# Minibinder design against a Kangiellaceae plasmid pRiA4b ORF-3 family protein

A tyrosine on a helix, with glutamates and aspartates nearby, marked the site on this target, a plasmid pRiA4b ORF-3 family protein from Kangiellaceae. All structures were computed, and the effect of each edit was inferred from those predictions rather than measured.

Target sequence: MSTKTQHMLHLHIELEHLNLPVWRDILIDPNANLEDLHYSIQAIFGWEDYQQHEFQINGKRYGYIDPEGDGDEKWLNEANIAITDVLKNKDDSIEYTYDFADHWHHKITFVGFSDTQSDSYVECIDGKNACPPEDAGGVAGYEHLLNVLRSPNHFEHDEVSTWFGEGFSPNRFSIAEANTSLQDSFSYEDE

Starting minibinder, 68 residues: MELTEEEQRFFDYAVDVAAKEMPGLSHDEHVRIVRDALEKYRATPSRVALEPYRRTLAAVRRRARALR

Co-folded model of the target and the binder:
């Protein structure tokens, strides 16, 4: 049964260093932790968590801790940190990096609390431009691929166009697709 | 084991990770390690769709550490 109004965390998530600004705004449950935030970022950026990630917050590093491991990971456990423990005041920010080879750096900024009538755990409410696909080769690689894509006479153009897939545009963003990805990510159950 | 198209992409990636982390093992051993882990974790209840893949990779890396 849904509530009529929920008091949510409004986060602005910006992928850094690209020529085109790529960002997403989300509303997320105020009790969510950094692990939930990680999965939300993966969903709204269209990534599949194949690579490692970390949050960098006040000189500390948070990430995935293998529950069956021997505890020698370099991170603090992201599952133990509520978002509100580290983003407390308007305009507070933390950093998130996905893929230590491609170095996709993000700045996550607390915009404030926002009311919603959705009963979703997390919702994408705005965004701009397409996210780089997996294995694009970081900022430099992605910018090169876009230059090739924009140059129909380039000798690699057809290969790059096929790699991006039909209908890709660096300016394309669909709120509906972002929210479908979030719903799919958090609705998984093994029955 | 039958794999969806998405699971097959992940499987191929995880085998590549196993090969890089455990270069002294054969390709058949890499495949077996990844297959065993993926079968285990996709059978385990999870609230997040990506968690079985995340745990499979963790198991591969754990196995590699044990061999060193």
């Amino acid at each position: 049964m849904s509530t009529k109004t929920q008091h949510m965390l409004h986060l602005h998530i910006e992928l850094e260093h690209l020529n085109l600004p790529v960002w997403r705004d989300i509303l997320i449950d105020p009790n969510a932790n950094l692990e939930d935030l990680h999965y939300s970022i993966q969903a709204i950026f269209g990534w599949e968590d194949y690579q490692q990630h970390e949050f960098q917050i006040n000189g500390k590093r948070y990430g995935y801790i293998d529950p069956e491991g021997d505890g020698d990971e370099k991170w603090l456990n992201e599952a133990n940190i509520a978002i509100t423990d580290v983003l407390k005041n308007k305009d507070d920010s933390i950093e998130y990096t996905y893929d230590f080879a491609d170095h996709w750096h993000h700045k996550i900024t607390f915009v404030g609390f926002s009311d919603t009538q959705s009963d979703s755990y997390v919702e994408c409410i705005d965004g701009k431009n397409a996210c780089p696909p997996e294995d694009a080769g970081g900022v430099a690689g992605y910018e090169h691929l876009l230059n090739v894509l924009r140059s129909p006479n380039h000798f690699e153009h057809d290969e790059v166009s096929t790699w991006f897939g039909e209908g890709f545009s660096p300016n394309r963003f669909s709120i509906a697709e972002a929210n479908t990805s979030l719903q799919d990510s958090f609705s998984y159950e093994d029955e | 084991m039958e794999l969806t198209e998405e699971e097959q992409r992940f499987f191929d990636y995880a085998v590549d990770v196993a090969a890089k982390e455990m270069p002294g093992l054969s390709h058949d051993e890499h495949v077996r390690i990844v297959r065993d882990a993926l079968e285990k974790y996709r059978a385990t209840p999870s609230r997040v769709a990506l968690e079985p893949y995340r745990r499979t990779l963790a198991a591969v890396r754990r196995r590699a550490r044990a061999l060193r």

Variant 1. Tyr13Arg, in binder helix 1, ranked higher than the start and became the running best. The start had no reliable placement on the target, whereas the new arginine lay against target Tyr50. Added positive charge may have suited this acidic surface.

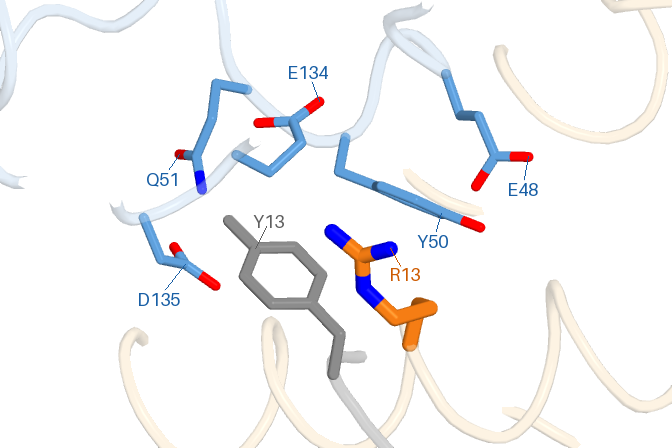
Tyr13Arg, with the old side chain in gray, the new one in orange and target residues, including Glu48, Tyr50 and Gln51, in blue. Throughout, dashed lines are the polar contacts of just the one model drawn; the text goes by what most predictions agree on, which may be fewer bonds.

Variant 2. Arg47Ala/Arg54Ala was predicted to bind far worse, with no dependable binding mode. Binder Arg47, in the loop before helix 3, had formed a salt bridge with target Asp36. Arg54, in binder helix 3, had bridged target Glu35, Asp49 and Glu78, hydrogen-bonded to Tyr39 and His53, and rested against Tyr39 and Tyr64. Alanine offered neither charge nor reach, though the cost of each edit could not be separated.

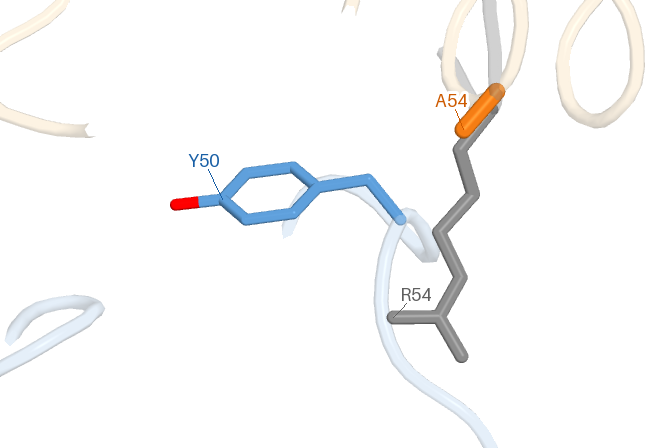
Arg54Ala near target Tyr50, with the old binder laid onto the new pose.

Variant 3. Ala43Asp/Leu57Phe was a predicted gain, and both edits were kept. Binder loop position 43 made no lasting target contact before or after. In helix 3, phenylalanine replaced leucine against target Tyr50, where an aromatic ring plausibly fitted better, although that edit was not tested alone. Binder Phe10 and Leu50 also settled against target Glu48, while binder Arg54 lost its hydrogen bond to target His53.

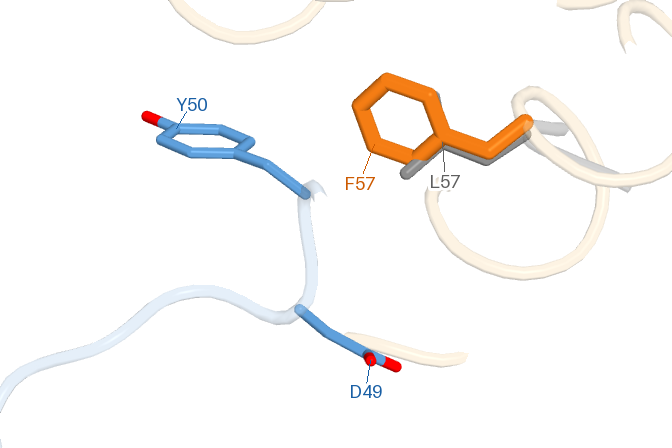
Leu57Phe beside target Asp49 and Tyr50.

Variant 4. With Ser46Arg, predicted binding was stronger, and the edit was carried forward. The loop serine had only grazed target Tyr188, but the longer arginine lay against it, probably helping to seat the loop. Binder Ala49 also reached that tyrosine, binder Arg47 gained a salt bridge to target Glu35, and binder Arg9 packed against target Glu48. A close approach of like charges, binder Glu51 and target Glu35, disappeared.

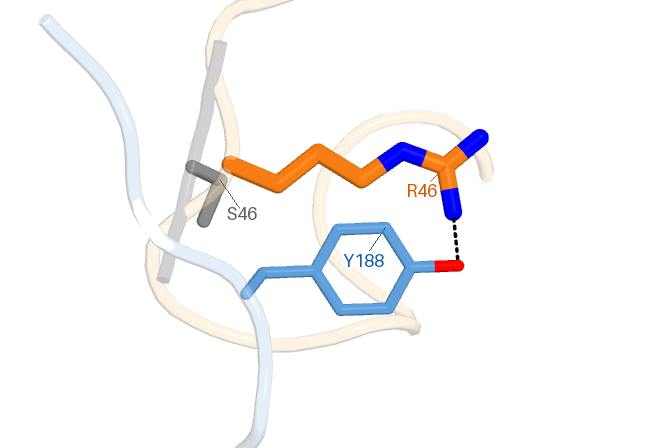
Ser46Arg beside target Tyr188.

Variant 5. Pro45His/Arg54His ranked far lower, and the binder could no longer be placed reliably. Its loop Pro45 had touched target Asp190, while its Arg54 had paired with target Glu35, Asp49 and Glu78. Histidine, shorter and mostly uncharged, was probably a poor partner for those acids, but losing the rigid proline may also have mattered.

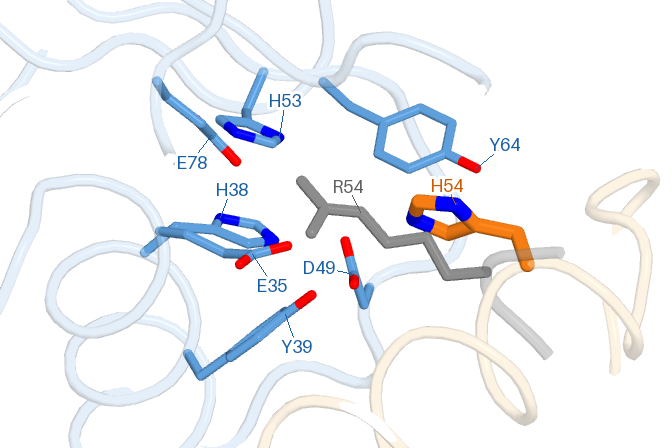
Arg54His among target residues including Glu35, Tyr39, Asp49 and Glu78.

Variant 6. Arg61Gln, in helix 3, was a large predicted loss. Arginine had hydrogen-bonded to the backbone of target Tyr50 and leaned on target Gln52. Glutamine held no steady contact, perhaps because it was too short. Binder Arg9 and Phe10 also lost their packing against target Glu48, although binder Arg54 regained its bond to target His53.

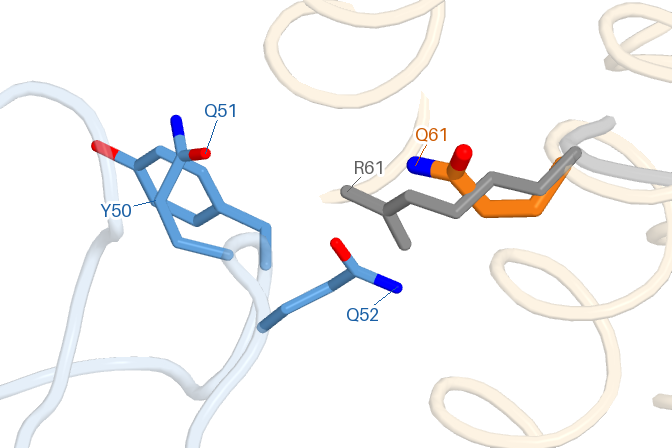
Arg61Gln with target Tyr50, Gln51 and Gln52.

Variant 7. Leu50Arg, early in helix 3, was predicted to be very harmful. Leucine had contacted target Tyr39 and Glu48, and arginine kept only Glu48. Binder Arg9 and Phe10 stopped packing there, and binder Glu51 again approached target Glu35. Even on an acidic surface, this position appeared to need a nonpolar side chain against the tyrosine.

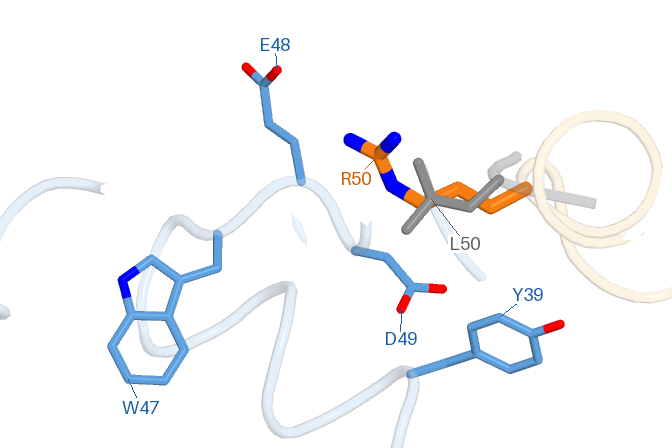
Leu50Arg with target Tyr39, Trp47, Glu48 and Asp49.

Variant 8. Arg47Trp/Arg54Leu made predicted binding far weaker and left the binder's placement uncertain. Binder Arg47 had paired with target Glu35 and Asp36, and binder Arg54 with the acidic cluster that included target Asp49. Hydrophobic bulk apparently could not stand in for those salt bridges.

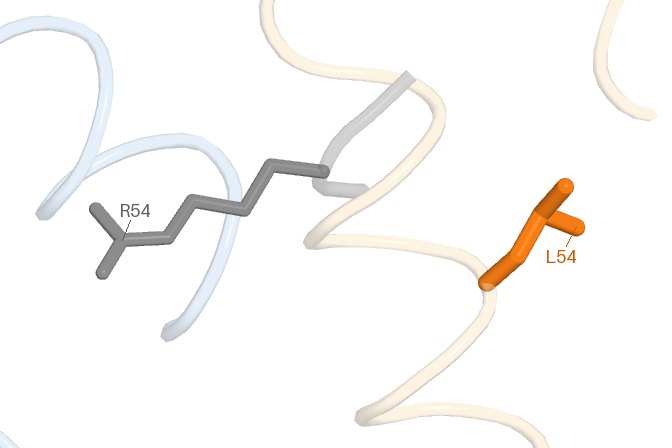
Arg54Leu, with the old binder laid onto the new pose and no target residue near enough to draw.

Variant 9. Arg9His/Arg55Val ranked far below the running best and gave no trustworthy complex. Binder Arg9, in helix 1, had packed and formed a salt bridge with target Glu48, while binder Arg55, in helix 3, had bridged target Glu68. Either lost charge, or both, could have been responsible.

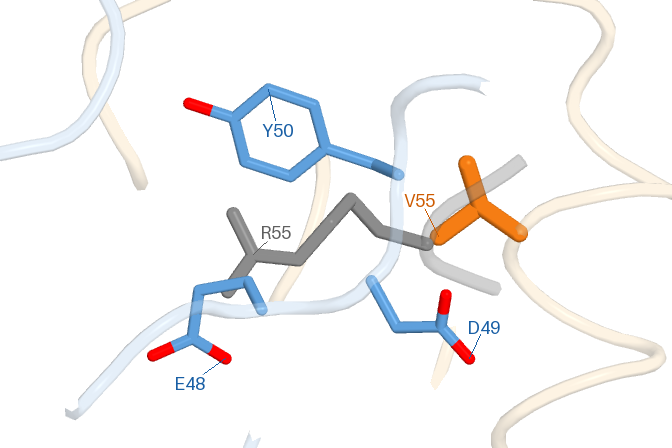
Arg55Val with target Glu48, Asp49 and Tyr50, the old binder overlaid on the new pose.

Variant 10. Arg54Trp was predicted to bind far worse. A single edit here was enough to lose a well-defined pose. The rigid, neutral ring presumably could not satisfy target Glu35, Asp49 and Glu78, and may have fitted poorly beside target Tyr39 and Tyr64.

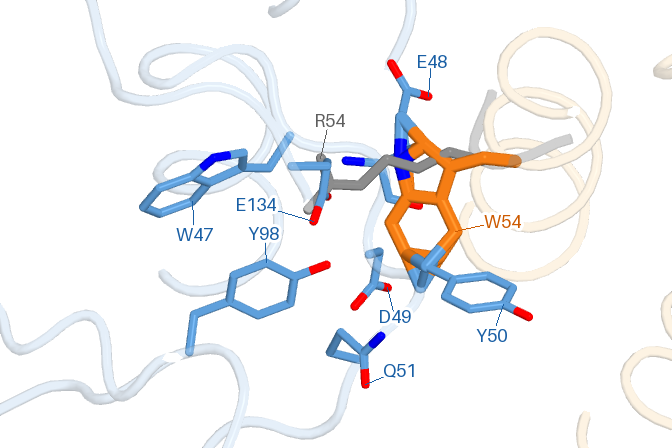
Arg54Trp with target residues including Trp47, Glu48, Asp49 and Tyr50, the old binder overlaid on the new pose.

Variant 11. Lys40Tyr, in helix 2, brought a large predicted loss. Lysine had formed a salt bridge with target Glu68, and with tyrosine the binder found no convincing position. The charge seemed to matter even though binder Arg55 engaged the same glutamate.

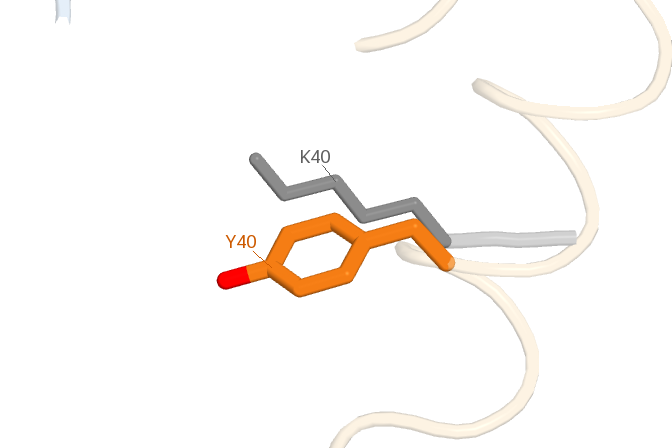
Lys40Tyr, with the old binder laid onto the new pose and no target residue within drawing range.

Variant 12. Phe10Arg/Ala49Lys ranked far lower, and the binder shifted on the target. Its new Arg10, in helix 1, still touched target Glu48, and its loop Lys49 kept alanine's backbone hydrogen bond to target Ser185. However, binder positions 46 and 49 came away from target Tyr188, and binder Arg9 lost its packing and salt bridge with target Glu48. The adjacent arginines may have competed for that glutamate, but neither edit was tested alone.

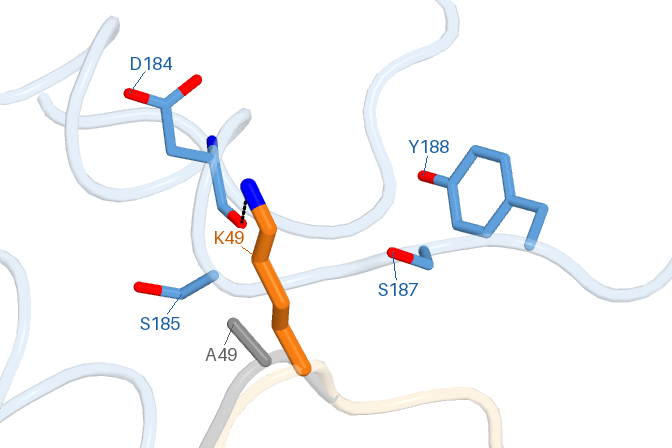
Ala49Lys with target Asp184, Ser185, Ser187 and Tyr188.

Variant 13. Arg47Glu/Glu51Arg was predicted to be very harmful, and no reliable pose remained. Binder Arg47 had bridged target Glu35 and Asp36, which a glutamate would be expected to repel. Binder Glu51, in helix 3, had only brushed target Tyr39, and putting the positive charge there did not preserve predicted binding.

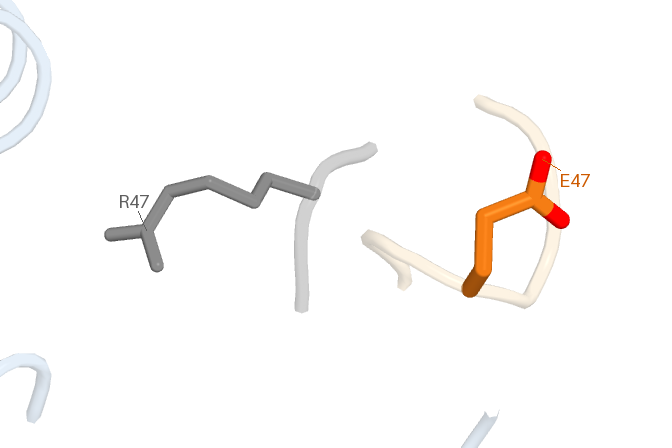
Arg47Glu, with the old binder overlaid on the new pose and no target residue close enough to show.

Variant 14. Predicted binding was much weaker with Arg46Pro/Arg62Leu. The loop proline still lay against target Tyr188. In helix 3, binder Arg62 had packed and formed salt bridges with target Asp66 and Glu68, which leucine scarcely reached, so this edit was the likelier cause. Packing of binder Tyr41 on target Glu68 and of binder Arg9 on target Glu48 was also lost.

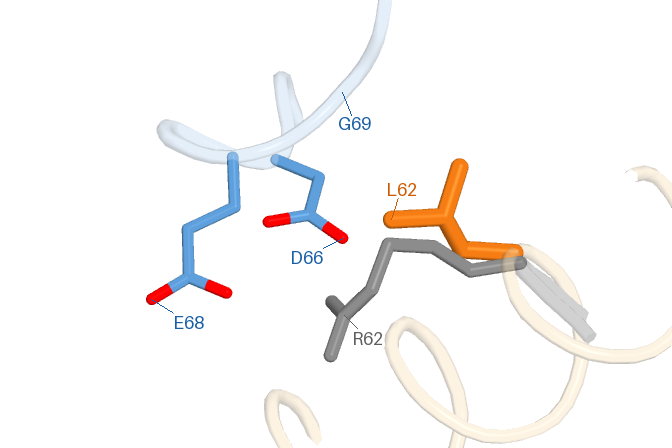
Arg62Leu with target Asp66, Glu68 and Gly69.

Variant 15. Ala49Lys/Leu50Met was predicted to bind better and became the running best. Binder Lys49 kept the contacts with target Ser185 and Tyr188 and added a salt bridge to target Asp184. Binder Met50 left target Glu48 but, unlike the arginine of variant 7, stayed against target Tyr39. Binder Val17 and Phe57 gained packing against target Tyr50 and Asp49 respectively, while binder Arg47 lost its bridge to target Glu35. The same lysine had made no salt bridge in variant 12, so its value probably depended on the accompanying edit.

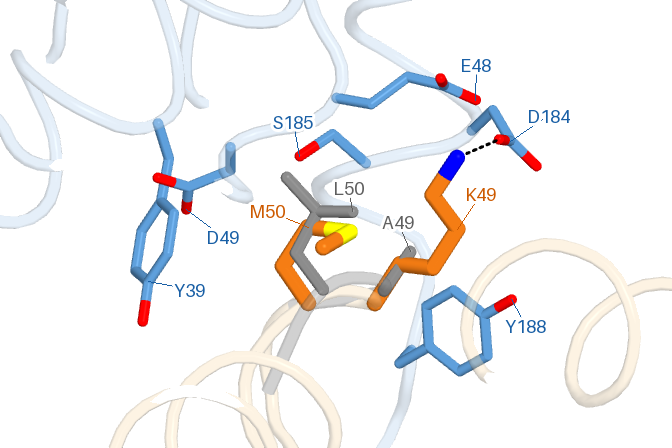
Ala49Lys/Leu50Met with target residues including Tyr39, Glu48, Asp184, Ser185 and Tyr188.

Variant 16. Arg46Glu/Glu51Asp ranked far lower, without a credible docked position. Binder Arg46 had rested on target Tyr188, while binder Glu51 had hardly met target Tyr39. These contacts did not fully explain so large a drop, but reversing a charge near the target's acidic tail may have caused repulsion.

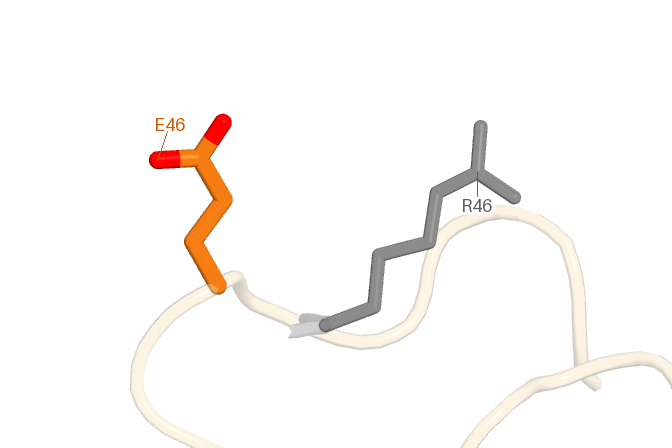
Arg46Glu, with the old binder laid onto the new pose and no target residue near enough to appear.

Variant 17. Arg54Lys was predicted to be harmless, ranking about level with the running best, and was not kept. Lysine retained the salt bridge to target Asp49 and the packing against Tyr39 and Tyr64, but lost the bridges to Glu35 and Glu78 and the hydrogen bond to Tyr39. Binder Arg47 picked up target Glu35 again, perhaps compensating, and binder Ala58 came off target Tyr64. A long, positive side chain seemed sufficient in this background.

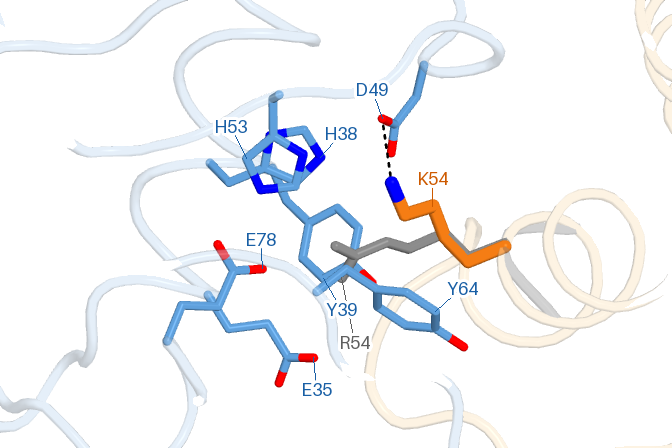
Arg54Lys among target residues including Glu35, Tyr39, Asp49, Tyr64 and Glu78.

The best design overall was variant 15, carrying Tyr13Arg/Ala43Asp/Ser46Arg/Ala49Lys/Leu50Met/Leu57Phe. It ranked far higher than the start, and its interface was predicted with confidence.

Final sequence: MELTEEEQRFFDRAVDVAAKEMPGLSHDEHVRIVRDALEKYRDTPRRVKMEPYRRTFAAVRRRARALR

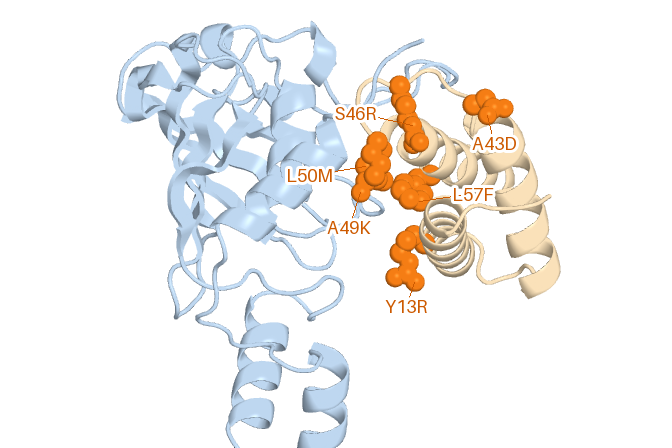
The final complex, with the target in pale blue, the binder in pale orange and side chains that differ from the start as orange spheres.

The predictions favored long, positive side chains facing the target's acids, with binder helix 3 carrying much of the interface. Binder position 54 suited arginine or lysine beside target Asp49, Tyr39 and Tyr64. Single edits also supported binder Arg13 at target Glu48 and Tyr50, Lys40 at target Glu68, Arg46 at target Tyr188, and Arg61 at the backbone of target Tyr50. Support for the salt bridges of binder Arg9, Arg47, Lys49, Arg55 and Arg62 came only from paired edits. Among these charges, the predictions favored nonpolar packing on tyrosines: leucine or methionine at binder position 50 against target Tyr39, and probably phenylalanine at 57 against target Tyr50. They disfavored neutral or acidic replacements for the interface's basic residues, and also indiscriminate added charge, such as arginine at binder position 50 and possibly at 10.